The target is a cell division inhibitor protein from Enterobacteriaceae.

Target sequence: MLTSQHYGTQQVIRSCVRPGMLVRHDGQTWTASANTRGKLVITSMRGSKLIRDCFVDILLDARGNALGNYEKDIKWMPTP

Starting antibody Fv, numbered sequentially along each chain: VH: QVQLTESGPGLVAPSQSLSITCTVSGFSLTDYDVHWVRQPPGKGLEWLVVIGEDGAARYNSALKSRLSISKDNSKSQVFLKMNSLQTDDTAMYYCARYDSDYYWGQGTTLTVSS VL: DIELTQSPATLSVTPGDSVSLSCRASQSASLSLHWYQQKSHESPRLLIKYRSHLESGIPSRFSGSGSGTDFTLSINSVETEDFGMYFCQQNYQLGFTFGGGTKLEIK

Structure prediction before any mutation:
Amino acid sequence: MLTSQHYGTQQVIRSCVRPGMLVRHDGQTWTASANTRGKLVITSMRGSKLIRDCFVDILLDARGNALGNYEKDIKWMPTP
Amino acid sequence: QVQLTESGPGLVAPSQSLSITCTVSGFSLTDYDVHWVRQPPGKGLEWLVVIGEDGAARYNSALKSRLSISKDNSKSQVFLKMNSLQTDDTAMYYCARYDSDYYWGQGTTLTVSS
Amino acid sequence: DIELTQSPATLSVTPGDSVSLSCRASQSASLSLHWYQQKSHESPRLLIKYRSHLESGIPSRFSGSGSGTDFTLSINSVETEDFGMYFCQQNYQLGFTFGGGTKLEIK
């Protein structure tokens, strides 16, 4: 199915990545699983990784919005 | 406990270069991004630059040719340099730590006048 | 860069009035649009993050709405403490930008 396709990437500051966004890293697609005060954890079927880069590439949908299943109401998002 | 304190020369002549320093306490520069934002008297806010915990930086595109940012993690200091100052660079200059919340310094005034 | 245009430049109102402040983005800011209040000689104060989420301690008469390119800050029944400057800010795209501001002043 084409729903896994993306319409490019956009570079953002790591602290602005929300859990549920899709991230391109090391040529692979990951899901942001947590971001506590800029401590960004990305996950895939193979494991998790802490991202230390200040600038991170997120995947975009056809409208230029961030791709992924991230929470629209930020007060409901987990915080550490 | 988190504090950011800006310091600079106050008054500078046009065409000169200057440095403004942000001294931070209550957190480590290796853990957080620091931003610079300015506000001309009676006008709105203008974002200038961010320096990340890893030292990478991104600049306001309209001002990029005149700005540079650096930091000294061991001294807890962030340095903003601005070249070719003009009178319209007169403003309050703030540094701020971005997180889920913004922590702002109190600002330091720069006046560019002959 | 995403340019943010705020309107109107000035709102003159009487306490008790309800008002709406507009922020328009030149291209999508998605939901990453934030609202600040600034009173004379003070640092900016975050009111609303990510379009609609009130910061802790912010009165419920403040609310935010919109998405993409059109955003609104609403104040239901303005109080005297609400007079001051209001700025929108985006952090969706690198090269963060602020709107030019709307001054809320007593009529």
């Amino acid at each position: 199915m084409l729903t896994s396709q993306h319409y490019g990437t956009q570079q953002v500051i790591r602290s602005c990545v929300r859990p549920g966004m899709l991230v391109r890293h090391d040529g692979q697609t990951w899901t942001a699983s947590a971001n506590t005060r800029g401590k960004l954890v990305i996950t895939s079927m193979r494991g998790s990784k802490l991202i230390r880069d200040c600038f991170v590439d997120i995947l975009l949908d056809a409208r230029g919005n961030a791709l992924g299943n991230y929470e629209k109401d930020i007060k409901w998002m987990p915080t550490p | 406990q988190v504090q950011l304190t800006e310091s600079g020369p106050g008054l500078v002549a046009p065409s000169q270069s200057l440095s403004i320093t942000c001294t931070v306490s209550g957190f480590s520069l290796t853990d957080y991004d620091v931003h610079w934002v300015r506000q001309p008297p009676g006008k709105g806010l203008e974002w200038l630059v961010v320096i990340g915990e890893d030292g990478a930086a991104r600049y306001n595109s309209a001002l990029k040719s005149r700005l540079s940012i650096s930091k000294d993690n061991s001294k807890s200091q962030v340095f903003l340099k601005m070249n070719s100052l003009q009178t319209d660079d007169t403003a309050m200059y703030y540094c701020a730590r971005y997180d889920s919340d913004y922590y702002w310094g109190q600002g330091t005034t720069l006046t560019v006048s002959s | 860069d995403i340019e943010l245009t705020q309107s109107p430049a000035t709102l003159s109102v009487t306490p008790g009035d309800s008002v709406s402040l507009s922020c328009r983005a030149s291209q999508s800011a998605s939901l990453s649009l934030h609202w600040y209040q600034q009173k004379s000689h003070e640092s900016p104060r975050l009111l609303i993050k990510y379009r609609s989420h009130l910061e802790s301690g912010i009165p419920s008469r403040f609310s935010g709405s919109g998405s993409g390119t059109d955003f609104t800050l609403s104040i239901n029944s303005v109080e005297t403490e609400d007079f001051g400057m209001y700025f929108c800010q985006q952090n969706y795209q690198l090269g963060f930008t602020f709107g030019g501001g709307t001054k809320l002043e007593i009529k």

All structures and binding effects here are model predictions, not experimental findings.

## Variant 1: VH R58Y

VH R58 lies in CDR-H2, and its contacts are unknown because the starting design cannot be placed reliably on the target. The R58Y variant is predicted to engage the target more strongly than the starting design, and it becomes the parent. The tyrosine rests against target F55, where an aromatic ring is probably a better partner than a charged side chain.

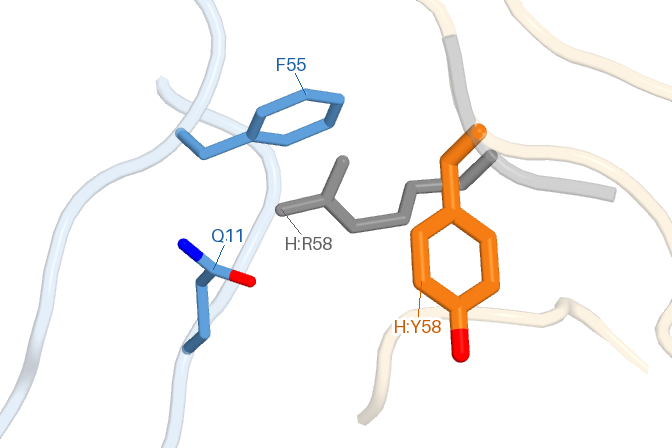
VH R58Y near target Q11 and F55, with the old side chain gray, the new one orange and target residues blue. Here and below, any dashes link polar atoms that lie close in one sampled model; a bond that most other predictions lack is treated as absent in the text.

## Variant 2: VH E53Q, VH Y98F

VH E53 in CDR-H2 forms a salt bridge with target R14, and VH Y98 in CDR-H3 lies against target S15 and C16. This variant is expected to bind far more tightly and becomes the parent.

VH Q53 hydrogen-bonds to target R52 and the G38 backbone, while the VH F98 backbone bonds to target S15. VH D33 takes over the salt bridge with R14. The neutral amide may allow a better polar network, though this variant cannot separate the two replacements.

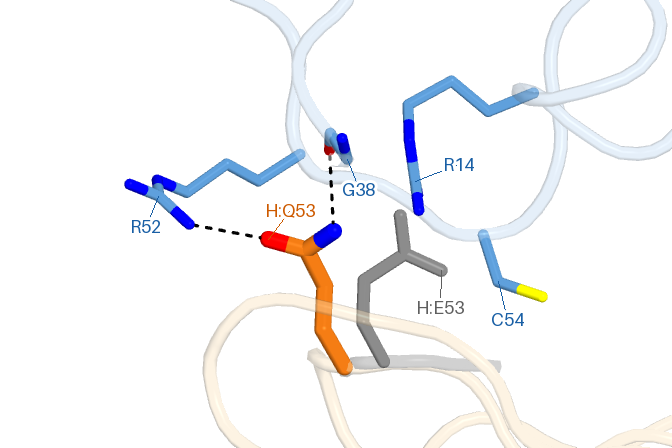
VH E53Q with target R14, G38, R52 and C54.

## Variant 3: VH D99E, VL R51H

VH D99 in CDR-H3 only grazes target S15 and T36 to G38. VL R51 in CDR-L2 forms a salt bridge with target D73 and bonds to the K72 backbone. The variant is predicted to keep roughly the same affinity, and the parent stays.

VH E99 reaches target R14, while VL H51 makes only faint contact. One salt bridge may offset the loss of the other, or neither may matter much.

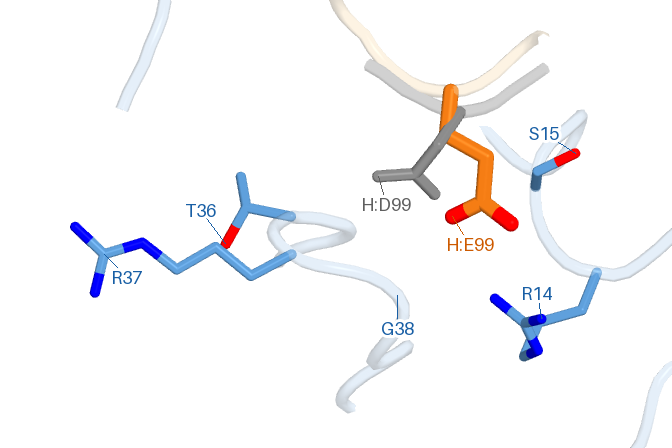
VH D99E with target R14, S15 and T36 to G38.

## Variant 4: VH D31G, VL L94A

VH D31 in CDR-H1 pairs with target R52, and VL L94 in CDR-L3 sits against target Q11, V12, I13 and F55. With both replacements, modelled affinity falls, so the parent is kept.

Glycine gives up the salt bridge. Alanine keeps F55 and gains a backbone bond to Q11, but no longer covers V12 or I13. Either loss could explain the decline.

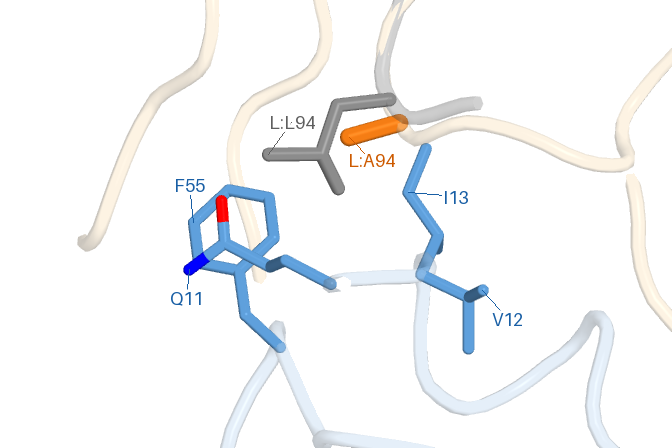
VL L94A with target Q11, V12, I13 and F55.

## Variant 5: VH D54L, VL R51G, VL Y92R

VH D54 in CDR-H2 bonds to the target C54 backbone, despite lying near the like charge of target D53. VL Y92 in CDR-L3 contacts target Q10 and N65 and bonds to the G64 and A66 backbone, while VL R51 holds target K72 and D73. Predicted affinity is severely compromised, and the variant is dropped.

The pose shifts. VH L54 touches target R52 instead, VL G51 has no stable contact, and VL R92 keeps only Q10 and G64. VL S28 and S30 also lose target N65, so the damage is too widespread to assign to one replacement.

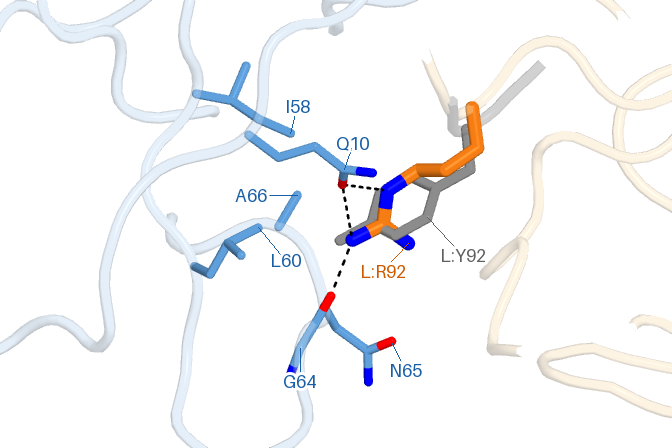
VL Y92R with target Q10, I58, L60 and G64 to A66.

## Variant 6: VL R51K, VL L94Q

These replacements alter the VL arginine that holds target K72 and D73 and the VL leuine that covers target Q11 to I13 and F55. The prediction is a steep decline from the parent, which is retained.

The pose moves, lysine finds no lasting partner, and glutamine keeps only F55. Since variant 3 tolerates losing the arginine's bonds, a polar amide on a largely hydrophobic patch is the likelier problem.

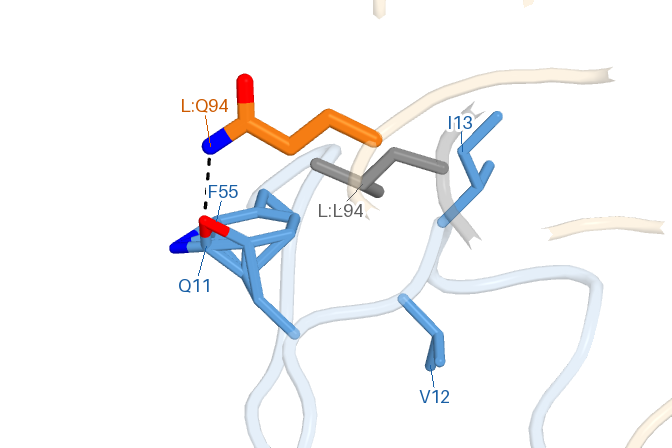
VL L94Q with target Q11, V12, I13 and F55.

## Variant 7: VL H53Y, VL Y92F, VL L94M

VL H53 in CDR-L2 touches target E71, VL Y92 contacts target Q10 and G64 to A66, and VL L94 covers the patch around target V12. The variant is predicted to engage the target about as strongly as the parent and is not adopted.

VL Y53 still touches E71. VL F92 loses the bonds to G64 and A66 but lies against the same loop, and VL M94 keeps all the leucine's partners except I13. The ring and a long hydrophobic side chain appear to preserve most of the fit.

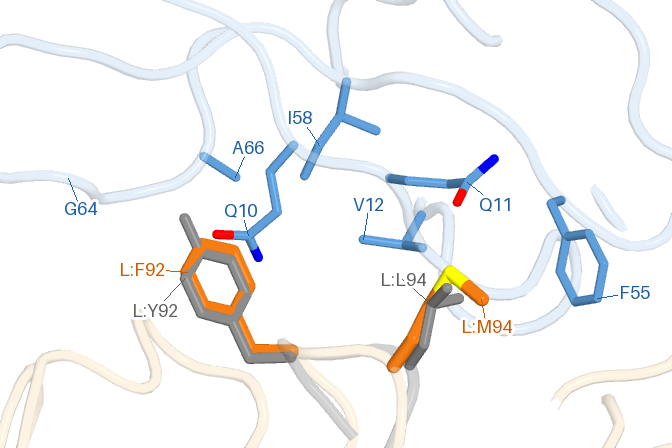
VL Y92F and L94M with target Q10 to V12, F55, I58, G64 and A66.

## Variant 8: VH D99N, VL L31W

VH D99 makes only light contact around target S15, and VL L31 in CDR-L1 rests on target K72. This variant is expected to bind less tightly, and the parent stands.

Asparagine just brushes S15, while tryptophan spreads over target N65, Y70 and K72. However, the salt bridges from VH D31 to target R52 and VH D33 to target R14 both disappear, which may outweigh the added surface.

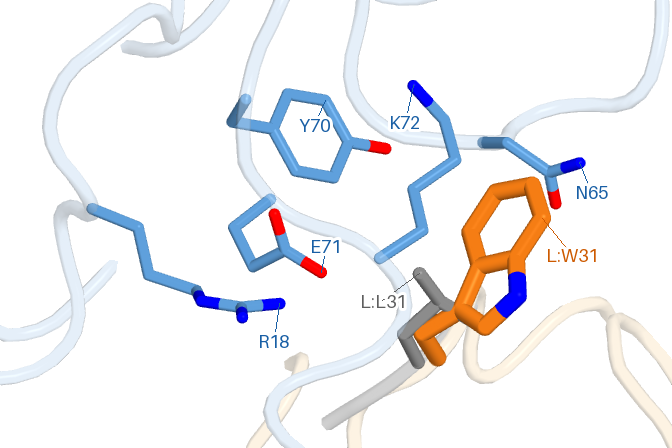
VL L31W with target R18, N65 and Y70 to K72.

## Variant 9: VH Q53E

VH Q53 touches target R14 and hydrogen-bonds to target R52 and the G38 backbone. Restoring glutamate is predicted to cost a great deal of affinity, so glutamine stays.

Glutamate pairs with R14 but abandons G38 and R52, and VH T30 and D31 lose R52 too. This single replacement shows that glutamine matters in the gain of variant 2. Its amide can donate a hydrogen bond to a backbone carbonyl, which a carboxylate cannot, and that may organize the surrounding network.

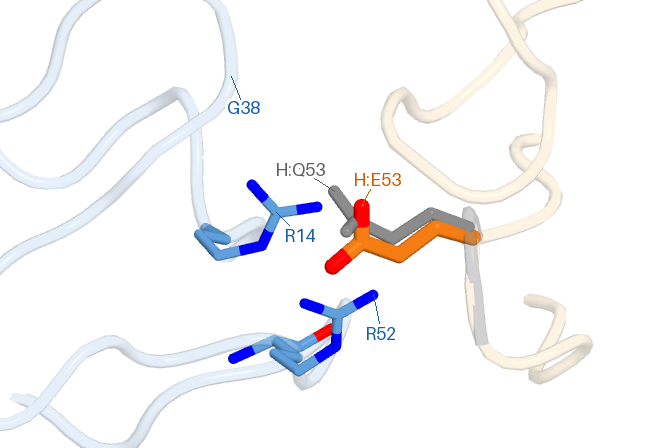
VH Q53E with target R14, G38 and R52.

## Variant 10: VH D99Y, VL Y92S

VH D99 skims target S15 and T36 to G38, while VL Y92 contacts target Q10 and the G64 to A66 loop. With this pair, computed affinity falls sharply, and the parent is unchanged.

VH Y99 adds hydrogen bonds to target R14 and N35. VL S92 keeps only its backbone bond to Q10, and VL S28 and S30 lose target N65. Releasing that loop is a plausible cause, although the bulk of VH Y99 could also contribute.

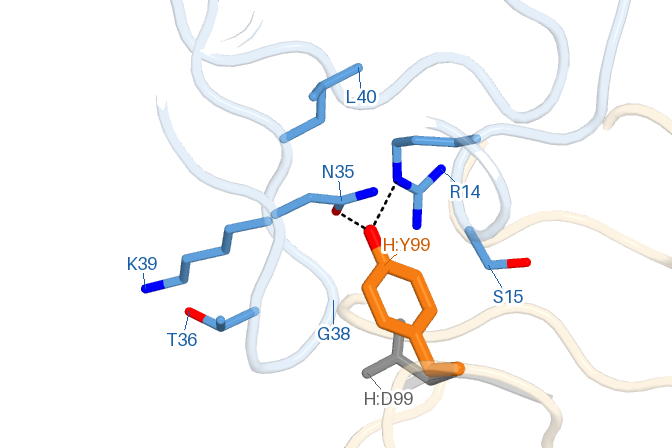
VH D99Y with target R14, S15, N35, T36 and G38 to L40.

## Variant 11: VH F98I

VH F98 contacts the target through a backbone hydrogen bond to S15. Predicted affinity for F98I is compromised, so phenylalanine is kept.

Isoleucine makes the same bond, so the direct contacts do not explain the result. VH V50 loses target C54 and VL R51 loses the target K72 backbone, suggesting that the ring may support the binding site indirectly.

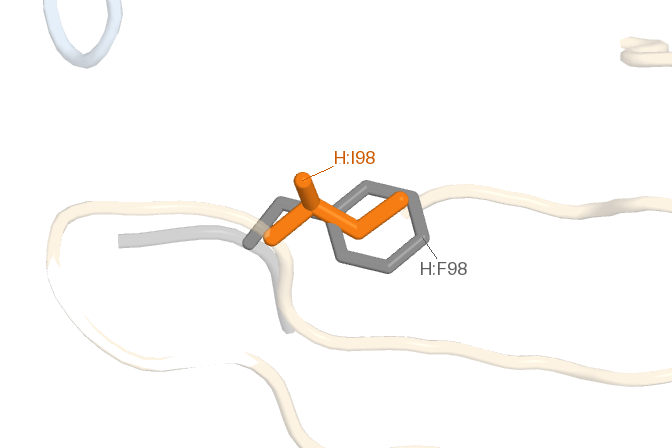
VH F98I, with no target residue close enough to be drawn.

## Variant 12: VL N91D, VL Y92P

In CDR-L3, VL N91 touches target C16, and VL Y92 contacts target Q10 and G64 to A66. The model predicts a large decline, and neither replacement is kept.

Aspartate still touches C16, but proline loses all the tyrosine's contacts and the pose shifts. Proline has neither an aromatic ring nor a backbone NH, making it the likelier cause, though the new charge is not tested separately.

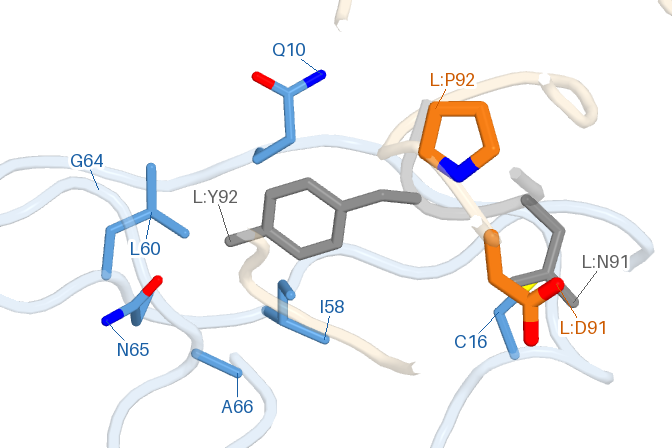
VL Y92P and N91D with target Q10, C16, I58, L60 and G64 to A66.

## Variant 13: VH Y32R, VL L31D

VH Y32 in CDR-H1 lies against target R37 and G38, and VL L31 touches target K72. The variant engages the target about as strongly as the parent in the prediction, and the parent stays.

VH R32 keeps only R37, while VL D31 forms a salt bridge with target R18. Both positions may be tolerant, or the new bridge may offset placing one arginine beside another.

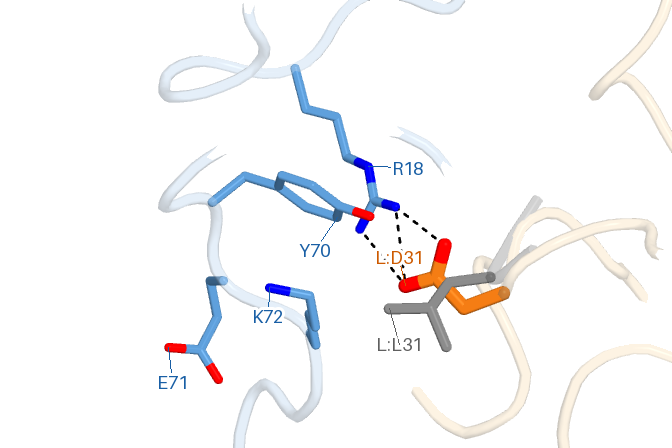
VL L31D with target R18 and Y70 to K72.

## Variant 14: VL Y50R

VL Y50 in CDR-L2 lies against target R18 and hydrogen-bonds to the C16 backbone. The Y50R variant is expected to bind less tightly, so tyrosine remains.

Arginine still touches R18 but loses the hydrogen bond and brings two positive charges together. Both effects probably count against it.

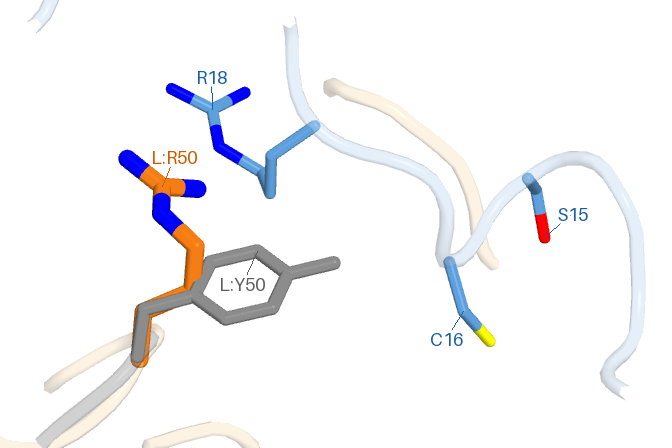
VL Y50R with target S15, C16 and R18.

## Variant 15: VH Q53D, VL L31N, VL Y92F

VH Q53 bonds to target G38 and R52, VL L31 touches target K72, and VL Y92 contacts target Q10 and G64 to A66. The variant is predicted to lose much of its affinity and is set aside.

VL N31 makes only faint contact, while VL F92 remains well engaged and reaches target I58 and L60. VH D53 pairs with target R14, and the bonds from VH to G38 and R52 vanish. This repeats the pattern of variant 9 and points to the acid at VH 53.

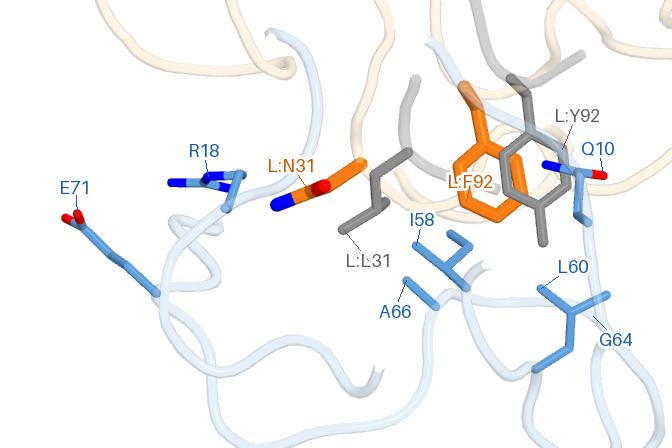
VL Y92F and L31N with target Q10, R18, I58, L60, G64, A66 and E71.

## Variant 16: VH Y58R, VL G95T

VH Y58 rests against target F55, and VL G95 in CDR-L3 has no stable target contact. With these replacements, modelled affinity falls, and the parent is retained.

Arginine still reaches F55, threonine gains no contact, and VL L94 loses target I13. The result agrees with the preference for tyrosine in variant 1, but replacing glycine may also strain CDR-L3.

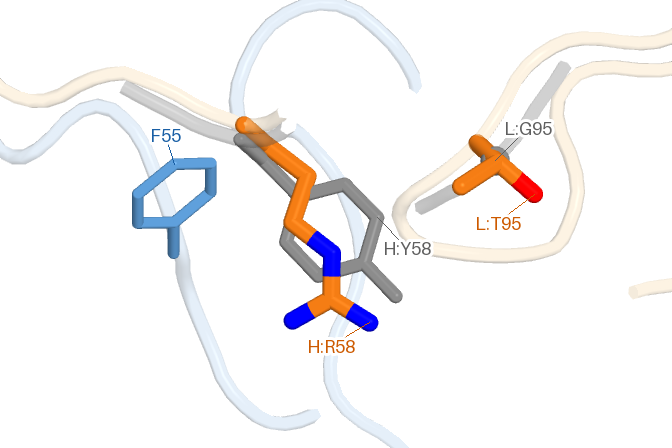
VH Y58R and VL G95T with target F55.

## Variant 17: VH H35M, VL S52Y, VL L94V

VH H35 in CDR-H1 grazes target I13, VL S52 in CDR-L2 touches target I74, and VL L94 covers target Q11 to I13 and F55. Predicted affinity is heavily compromised, and the variant is dropped.

VH M35 has no stable contact, while VL Y52 adds target D73. VL V94 gains a backbone bond to Q11 but loses I13, as does VH V50. Uncovering I13 from several sides may be costly, though no single replacement can be blamed.

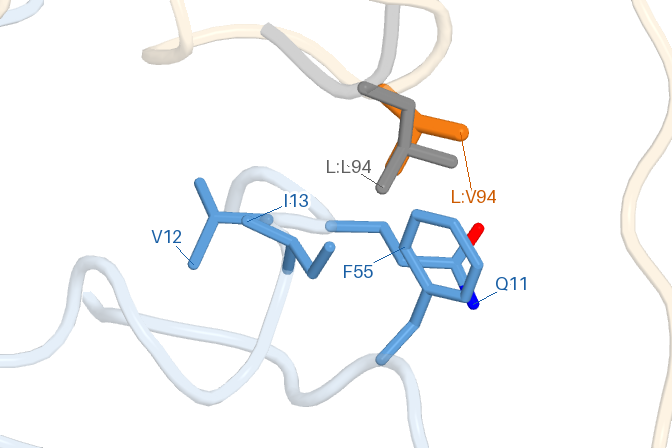
VL L94V with target Q11, V12, I13 and F55.

## Variant 18: VL S28E, VL L31G, VL S52D

VL S28 in CDR-L1 hydrogen-bonds to target N65, VL L31 touches target K72, and VL S52 touches target I74. The prediction is an improvement over the parent, and all three replacements are carried forward.

VL E28 keeps the bond to N65 and adds a salt bridge with target R63, and the VL S30 backbone now bonds to N65 too. VL G31 and D52 make no lasting contact. A firmer hold on the R63 to N65 loop is the most evident explanation, but the replacements are not tested separately.

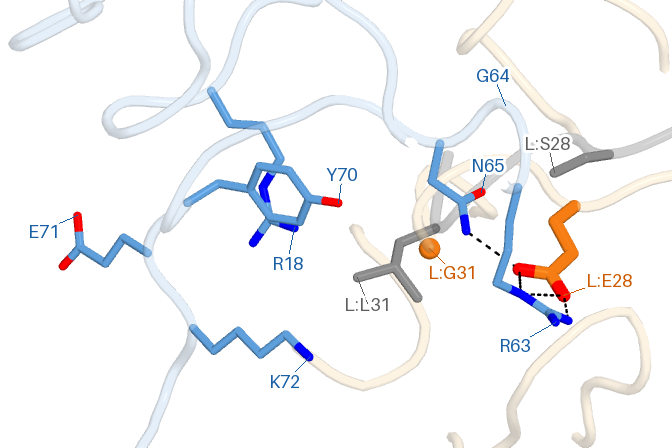
VL S28E and L31G with target R18, R63 to N65 and Y70 to K72.

## The resulting design

Variant 18 is the best design overall, with a confidently modelled interface and much stronger predicted binding than the start. It carries VH E53Q, R58Y and Y98F, and VL S28E, L31G and S52D.

Final sequence: VH: QVQLTESGPGLVAPSQSLSITCTVSGFSLTDYDVHWVRQPPGKGLEWLVVIGQDGAAYYNSALKSRLSISKDNSKSQVFLKMNSLQTDDTAMYYCARFDSDYYWGQGTTLTVSS VL: DIELTQSPATLSVTPGDSVSLSCRASQEASGSLHWYQQKSHESPRLLIKYRDHLESGIPSRFSGSGSGTDFTLSINSVETEDFGMYFCQQNYQLGFTFGGGTKLEIK

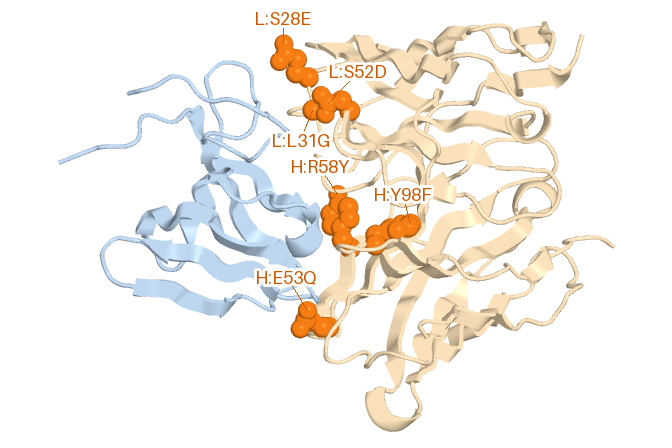
The final complex, with the target pale blue, the binder pale orange and side chains that differ from the start as orange spheres.

## What the predictions favor

On VH, the predictions favor a neutral glutamine at 53, bonding to target G38 and R52, with nearby aspartates at 31 and 33 pairing with target R52 and R14. They also favor tyrosine at VH 58 against target F55, and phenylalanine over isoleucine at VH 98.

On VL, they favor a long hydrophobic side chain at 94, leucine or methionine, over the patch around target V12 and F55. VL 92 suits an aromatic ring between target Q10 and the G64 to A66 loop, and VL 50 suits tyrosine beside target R18. Glutamate at VL 28, facing target R63, is part of the best combination. Contacts from VL 31, 51 and 52 appear dispensable.

The clearest things to avoid are an acid at VH 53 and arginine at VL 50. Short or polar residues at VL 94 and non-aromatic residues at VL 92 also accompany predicted losses, though always alongside other replacements. A new salt bridge or a larger contact surface is not enough when established contacts are lost in exchange.